# Variants of a minibinder against Lokiarchaeota Rpo5

The target is DNA-directed RNA polymerase subunit Rpo5 from Candidatus Lokiarchaeota.

Target sequence: MDILLHEIVPKHKILTKAETEELLKKYSIKLLNLPRIFSDDPVVEMIGARYGDVIRIIRKSGTMVKEVESYRFVMKGKRVR

Starting binder: GEKEKILILEKSVDLAWKLVLIQRERVRNGLKLSDKIIDIIEDLADFILDTLEEIKDPKKKEKIENKFEDGVLLFVDVLEEYDNQ

The predicted pose of the binder on its target:
């Protein structure tokens, strides 16, 4: 069932520049401090994220009481040689 | 040496900034984004990040990282401006 699969898949949103700046200010962090996700990741391709975007990922915690937010900074990544 | 890497990094960040500004000028003149320039910006960004990992001087590293971050935010801003046309 596509609906059941959707309910267990984390929700992803591409932040705007303004939202990204607010995030960095709120937590007093730098963009390069965020965990990275690479442009060839299936999630990045699926949501149409581009190099430099910040993705907000929302997943249900194991307690089911609250959702947990995490963030990823989109990079192209090293080329394989 | 490390001094040469820092010089190369500073020049690379400056070049990436100029290329982003060229894309912004294209967008403001009603042109499409240049895929070739985007590819170059992304390759420069990858190079900058890889080379930054090798820098030991924390003050120089932080200065370059801050300039790089500003460049990324400008790049995102240009992409948003293009999308809104």

All structures and changes in binding described here are predictions, not measurements.

Trial 1, E69Y in the binder's third helix, ranks lower than the starting design, which remains the parent. An aromatic ring replaces an acid, but neither version is placed reliably on the target, so no contact explains the difference.

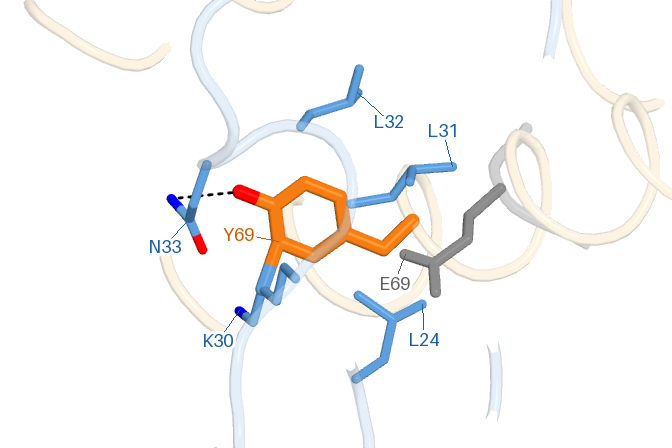
E69Y, with the old side chain in gray, the new one in orange, and target residues including Lys30, Leu31 and Leu32 in blue. In every panel, a dashed line is a polar contact in that particular model; a bond that most other predictions lack is treated as absent in the text.

Trial 2, D46E in the second helix, gives a predicted loss. The mutation keeps the negative charge and lengthens the side chain by a methylene. How the binder sits on the target is still uncertain.

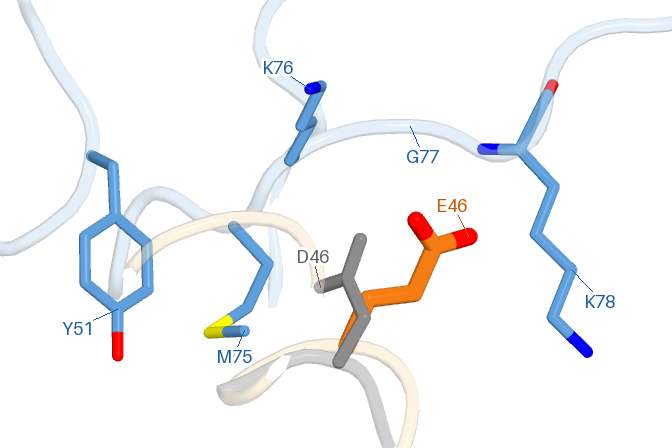
D46E with target Tyr51 and Met75 through Lys78.

Trial 3, D46P, also underperforms in silico. Proline lacks the amide hydrogen that helical hydrogen bonding needs and may distort the second helix, though there is no dependable complex to check this against.

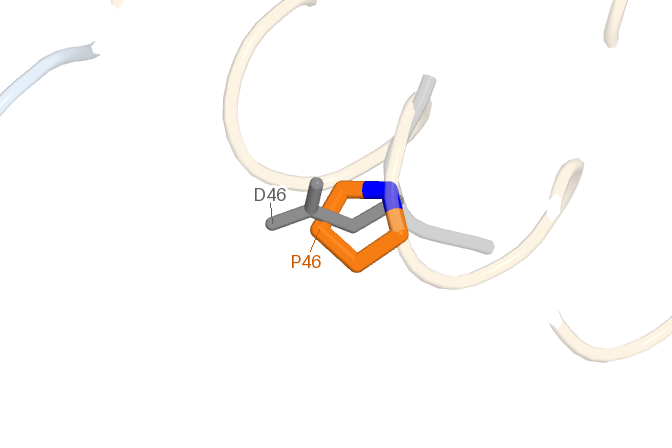
D46P, with the old binder superimposed on the new pose and no target residue near enough to draw.

In trial 4, D46S reduces predicted binding. Serine removes the charge and leaves a short polar side chain. The docking remains unresolved, and with it the cause, and the parent keeps Asp46.

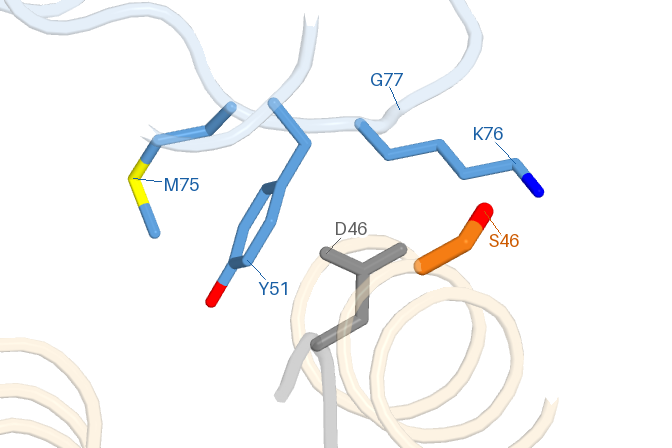
D46S beside target Tyr51, Met75, Lys76 and Gly77.

Trial 5, L73A in the third helix, ranks lower. Alanine offers much less hydrophobic surface than leucine, but the modelled complexes are too uncertain to show whether a contact is lost.

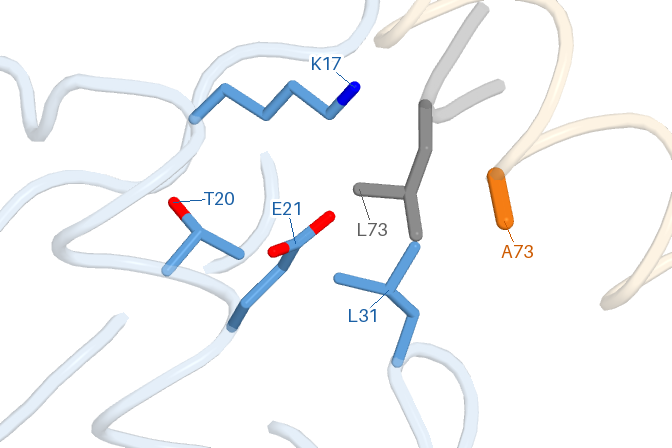
L73A with target Lys17, Thr20, Glu21 and Leu31.

Trial 6, L73Y, is a predicted loss as well. The larger side chain defines a binding mode no better than the smaller one, and Leu73 stays in the binder.

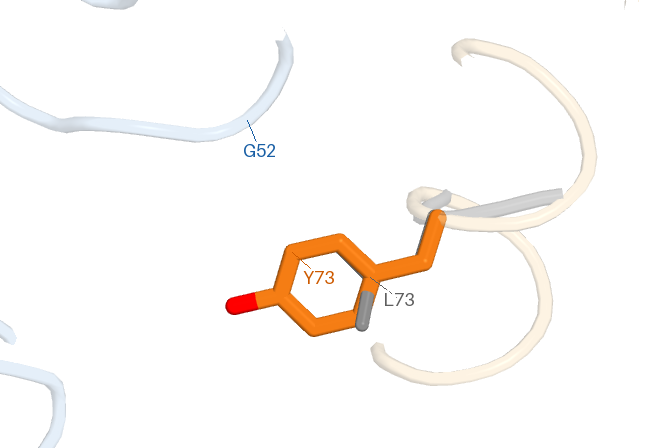
L73Y near target Gly52, with the old binder overlaid on the new pose.

Trial 7, L79R toward the end of the third helix, brings a large predicted gain. The binder now takes a well-defined position on the target. Its Arg79 lies against target Arg50, hydrogen-bonds to the backbone of Tyr51 and forms a salt bridge with Asp53. A leucine side chain can make neither polar interaction, so arginine probably anchors the helix to this loop and strand, despite the positive charge of Arg50 nearby. The L79R variant becomes the parent.

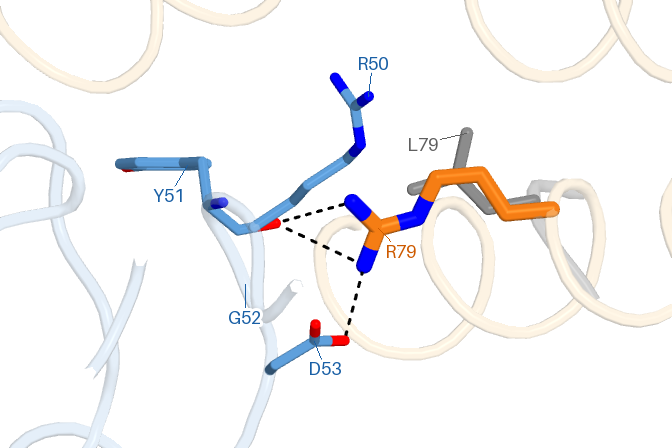
L79R with target Arg50, Tyr51, Gly52 and Asp53.

Trial 8, E62N early in the third helix, leaves predicted binding essentially unchanged. A salt bridge to target Lys30 becomes a hydrogen bond to the same residue. Elsewhere, binder Phe75 meets target Tyr51 and binder Leu73 leaves target Thr20. Either the charge pair matters little or these changes offset each other. The mutation is not kept.

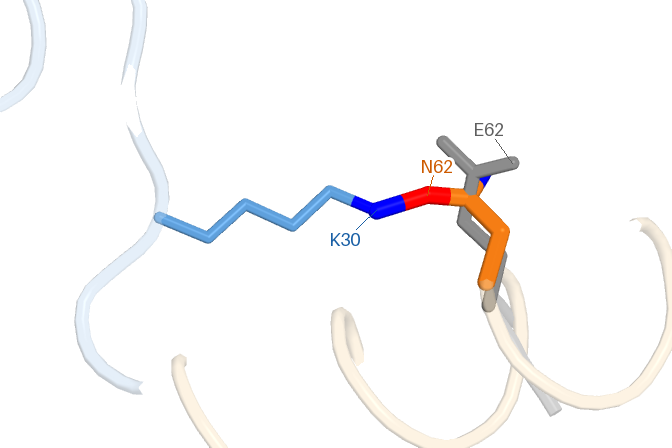
E62N beside target Lys30.

In trial 9, R79E underperforms the parent in silico. Glutamate still touches target Arg50 and now forms a salt bridge with it, but gives up the bonds to the Tyr51 backbone and Asp53. Binder Phe75 again reaches target Tyr51, while binder Leu73 loses target Thr20 and Glu21. Complementing Arg50 appears to be worth less than the interactions arginine makes, and Arg79 is retained.

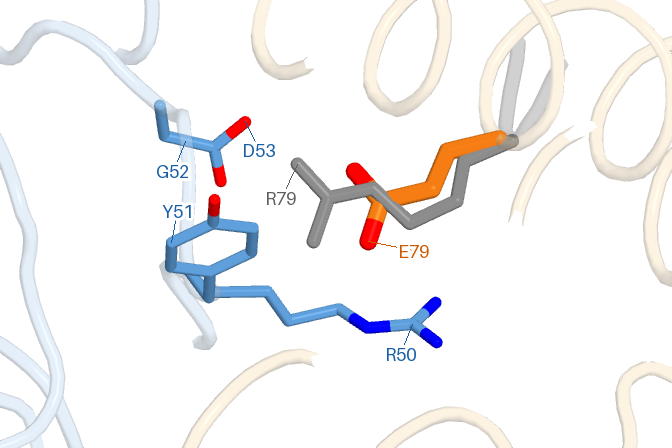
R79E with the target segment from Arg50 to Asp53.

Trial 10, E42R in the second helix, ranks lower and is dropped. Both side chains rest against target Tyr51, so that contact does not explain the result. One possibility is that a positive charge is less welcome near target Lys76.

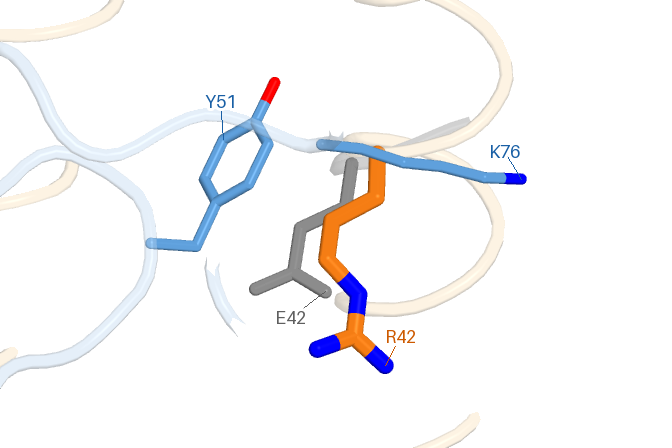
E42R with target Tyr51 and Lys76.

With V76A in trial 11, predicted binding is sharply reduced. In the parent, Val76 on the third helix fits against target Lys17 and Gly52; with alanine, the binder no longer has a reliable placement. Glycine has no side chain, so valine's branched methyl groups plausibly fill space over the target backbone that alanine leaves empty. Val76 stays.

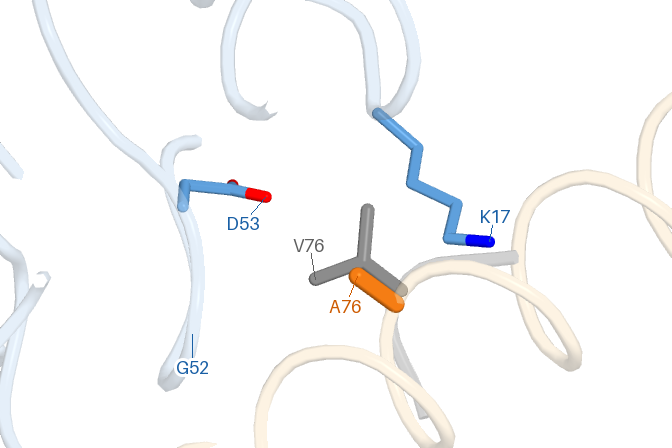
V76A with target Lys17, Gly52 and Asp53.

Trial 12, D77G in the third helix, outperforms the parent in silico. Aspartate lies along target Lys17 and forms a salt bridge with it, whereas glycine only grazes it. Binder Leu73 also loses target Lys17 and Glu21, and binder Phe75 gains target Tyr51. The contacts do not readily explain the gain: glycine usually destabilizes a helix, and the same aromatic contact appears with E62N and R79E without a net benefit. The mutation is carried forward, making D77G/L79R the parent.

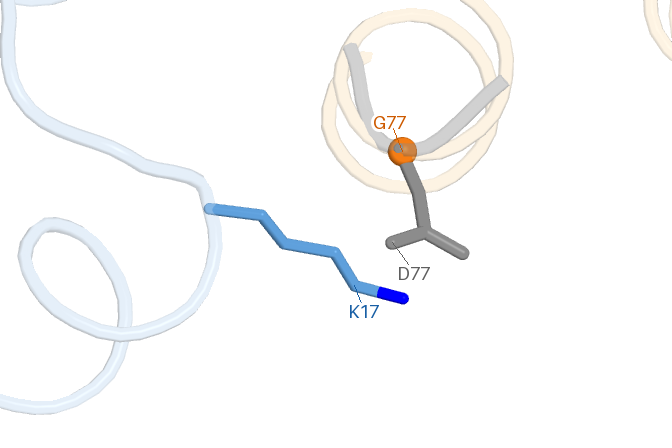
D77G beside target Lys17.

Trial 13, E80R in the third helix, produces a large predicted loss. Glu80 nestles against target Thr16 and Lys17 and accepts a hydrogen bond from the Lys17 backbone, at the start of a target helix where acidic groups are generally favored. Arginine instead bonds to the backbone of target Leu15 and pairs with Asp53. Binder Asp46 gains a hydrogen bond to the target Gly77 backbone and binder Glu53 a salt bridge with target Arg36, but binder Val72 parts from target Gly52 and Val76 from Lys17. The new polar contacts seem not to repay the lost backbone bond and close fit.

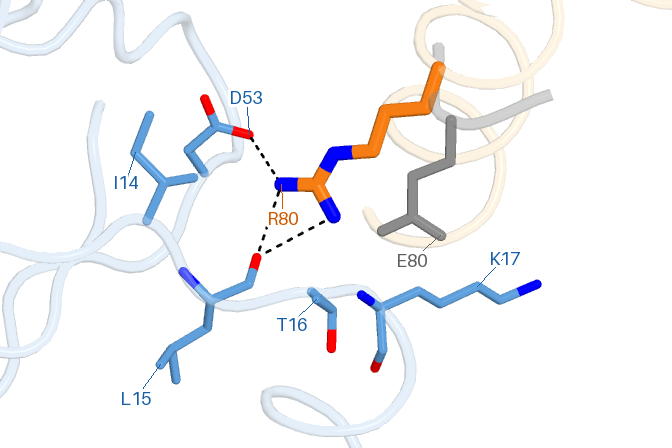
E80R with target Leu15, Thr16, Lys17 and Asp53.

In trial 14, E80S ranks lower. Serine makes no lasting contact with the target, presumably being too short to reach Thr16 and Lys17. Both replacements forfeit the Lys17 backbone bond, which suggests that glutamate's reach and charge suit this site. The parent keeps Glu80.

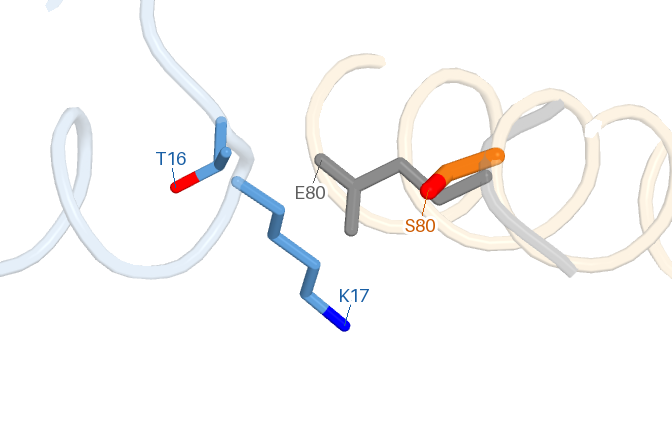
E80S with target Thr16 and Lys17.

Trial 15, E69V, reduces predicted binding and is set aside. In the parent, Glu69 touches target Lys30 and Leu31 and hydrogen-bonds to the Leu31 backbone. Valine makes nonpolar contact with Leu31 and Leu32, and the binder shifts on the target. The hydrogen bond, which valine's side chain cannot form, may help hold the third helix in register.

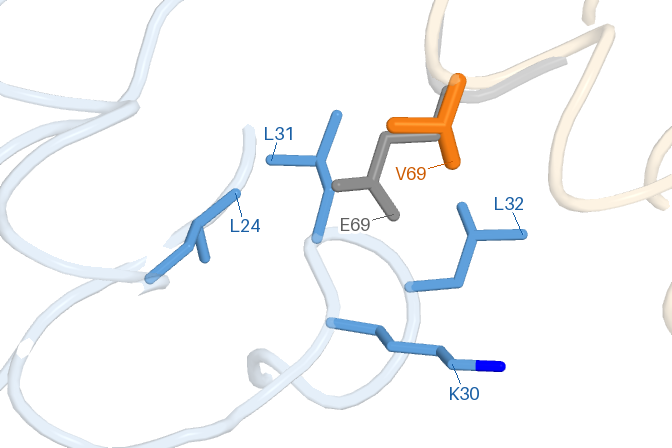
E69V with target Leu24, Lys30, Leu31 and Leu32.

Trial 16, D46Y, ranks about level with the parent. Aspartate contacts target Lys76, and tyrosine extends along both Lys76 and Lys78. This loop seems to have room for a ring, but the added contact may only make up for removing an acid beside the lysines. Asp46 remains.

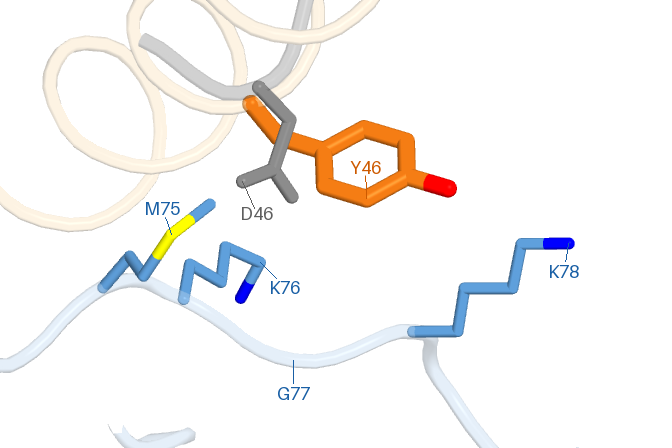
D46Y with target Met75, Lys76, Gly77 and Lys78.

Trial 17 repeats E69Y on the current parent, and it ranks far lower. Tyrosine lies against target Leu31, Leu32 and Phe73, but loses the Lys30 contact and the bond to the Leu31 backbone. As with valine, more hydrophobic contact appears to be a poor exchange for these, and the ring's bulk may add to the cost. Glu69 is retained.

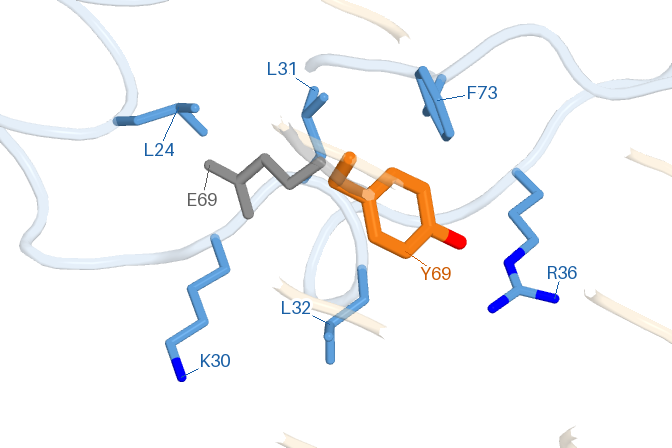
E69Y with target residues including Lys30, Leu31, Leu32 and Phe73.

In trial 18, L49V in the second helix improves predicted binding. Valine keeps leucine's contacts with target Leu32 and Met75 and adds Arg36. Binder Ile41 now meets target Tyr51, and binder Asp46 touches target Gly77 and hydrogen-bonds to its backbone. On the third helix, Glu65 loses target Leu32 and Glu69 loses target Lys30. The shorter side chain may let the second helix settle closer to the target. The mutation is kept.

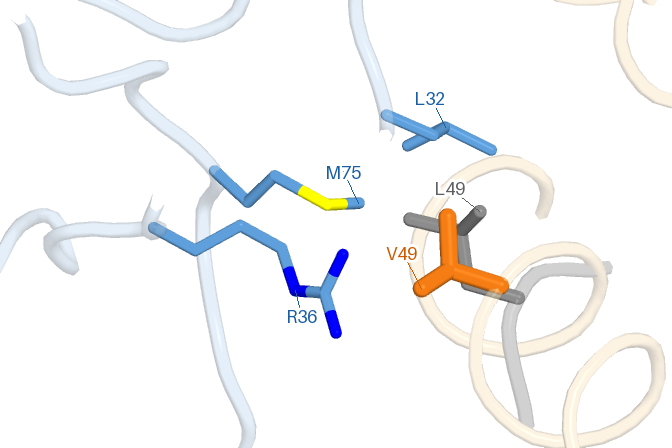
L49V with target Leu32, Arg36 and Met75.

The best design overall is L49V/D77G/L79R, which ranks far higher than the start and has a confidently predicted interface.

Final binder: GEKEKILILEKSVDLAWKLVLIQRERVRNGLKLSDKIIDIIEDLADFIVDTLEEIKDPKKKEKIENKFEDGVLLFVGVREEYDNQ

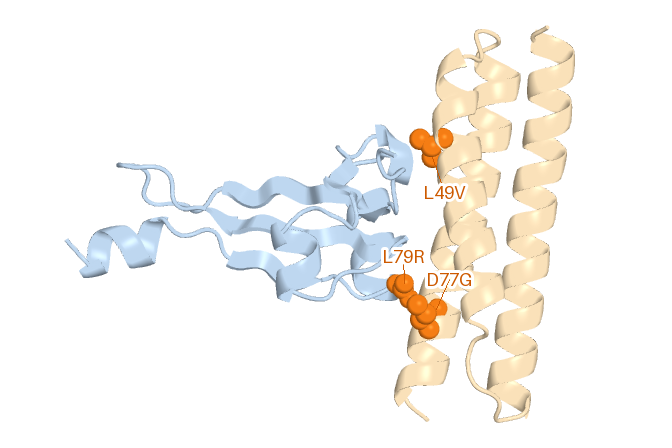
The whole final complex, with the target in pale blue, the binder in pale orange and the side chains that differ from the start as orange spheres.

Against this target, the predictions favor a third helix whose polar side chains bond to exposed target backbone. These are arginine at binder position 79, reaching target Tyr51 and pairing with Asp53, and glutamates at 69 and 80, reaching target Leu31 and Lys17 respectively. Between them, position 76 needs the nonpolar bulk of valine over target Lys17 and Gly52. Binder Phe68, Val72, Leu73 and Phe75 complete this hydrophobic face, though none is varied in a well-placed complex. Glycine is preferred to aspartate at 77, for reasons that remain unclear.

On the second helix, the predictions favor a compact valine at 49 against target Leu32, Arg36 and Met75, and glutamate over arginine at 42. In the final model, binder Asp43, Asp50 and Glu53 pair with target Lys76, Lys78 and Arg36, although their individual contributions are untested. Binder positions 46 and 62 tolerate tyrosine and asparagine respectively once the binder is well placed.

The changes to avoid, by these predictions, are reversing the charge at 42, 79 or 80, shortening the side chain at 76 or 80, and trading the backbone hydrogen bond at 69 for hydrophobic contact. A new salt bridge alone is no assurance of a predicted gain, particularly when it displaces an existing backbone bond or a close nonpolar fit.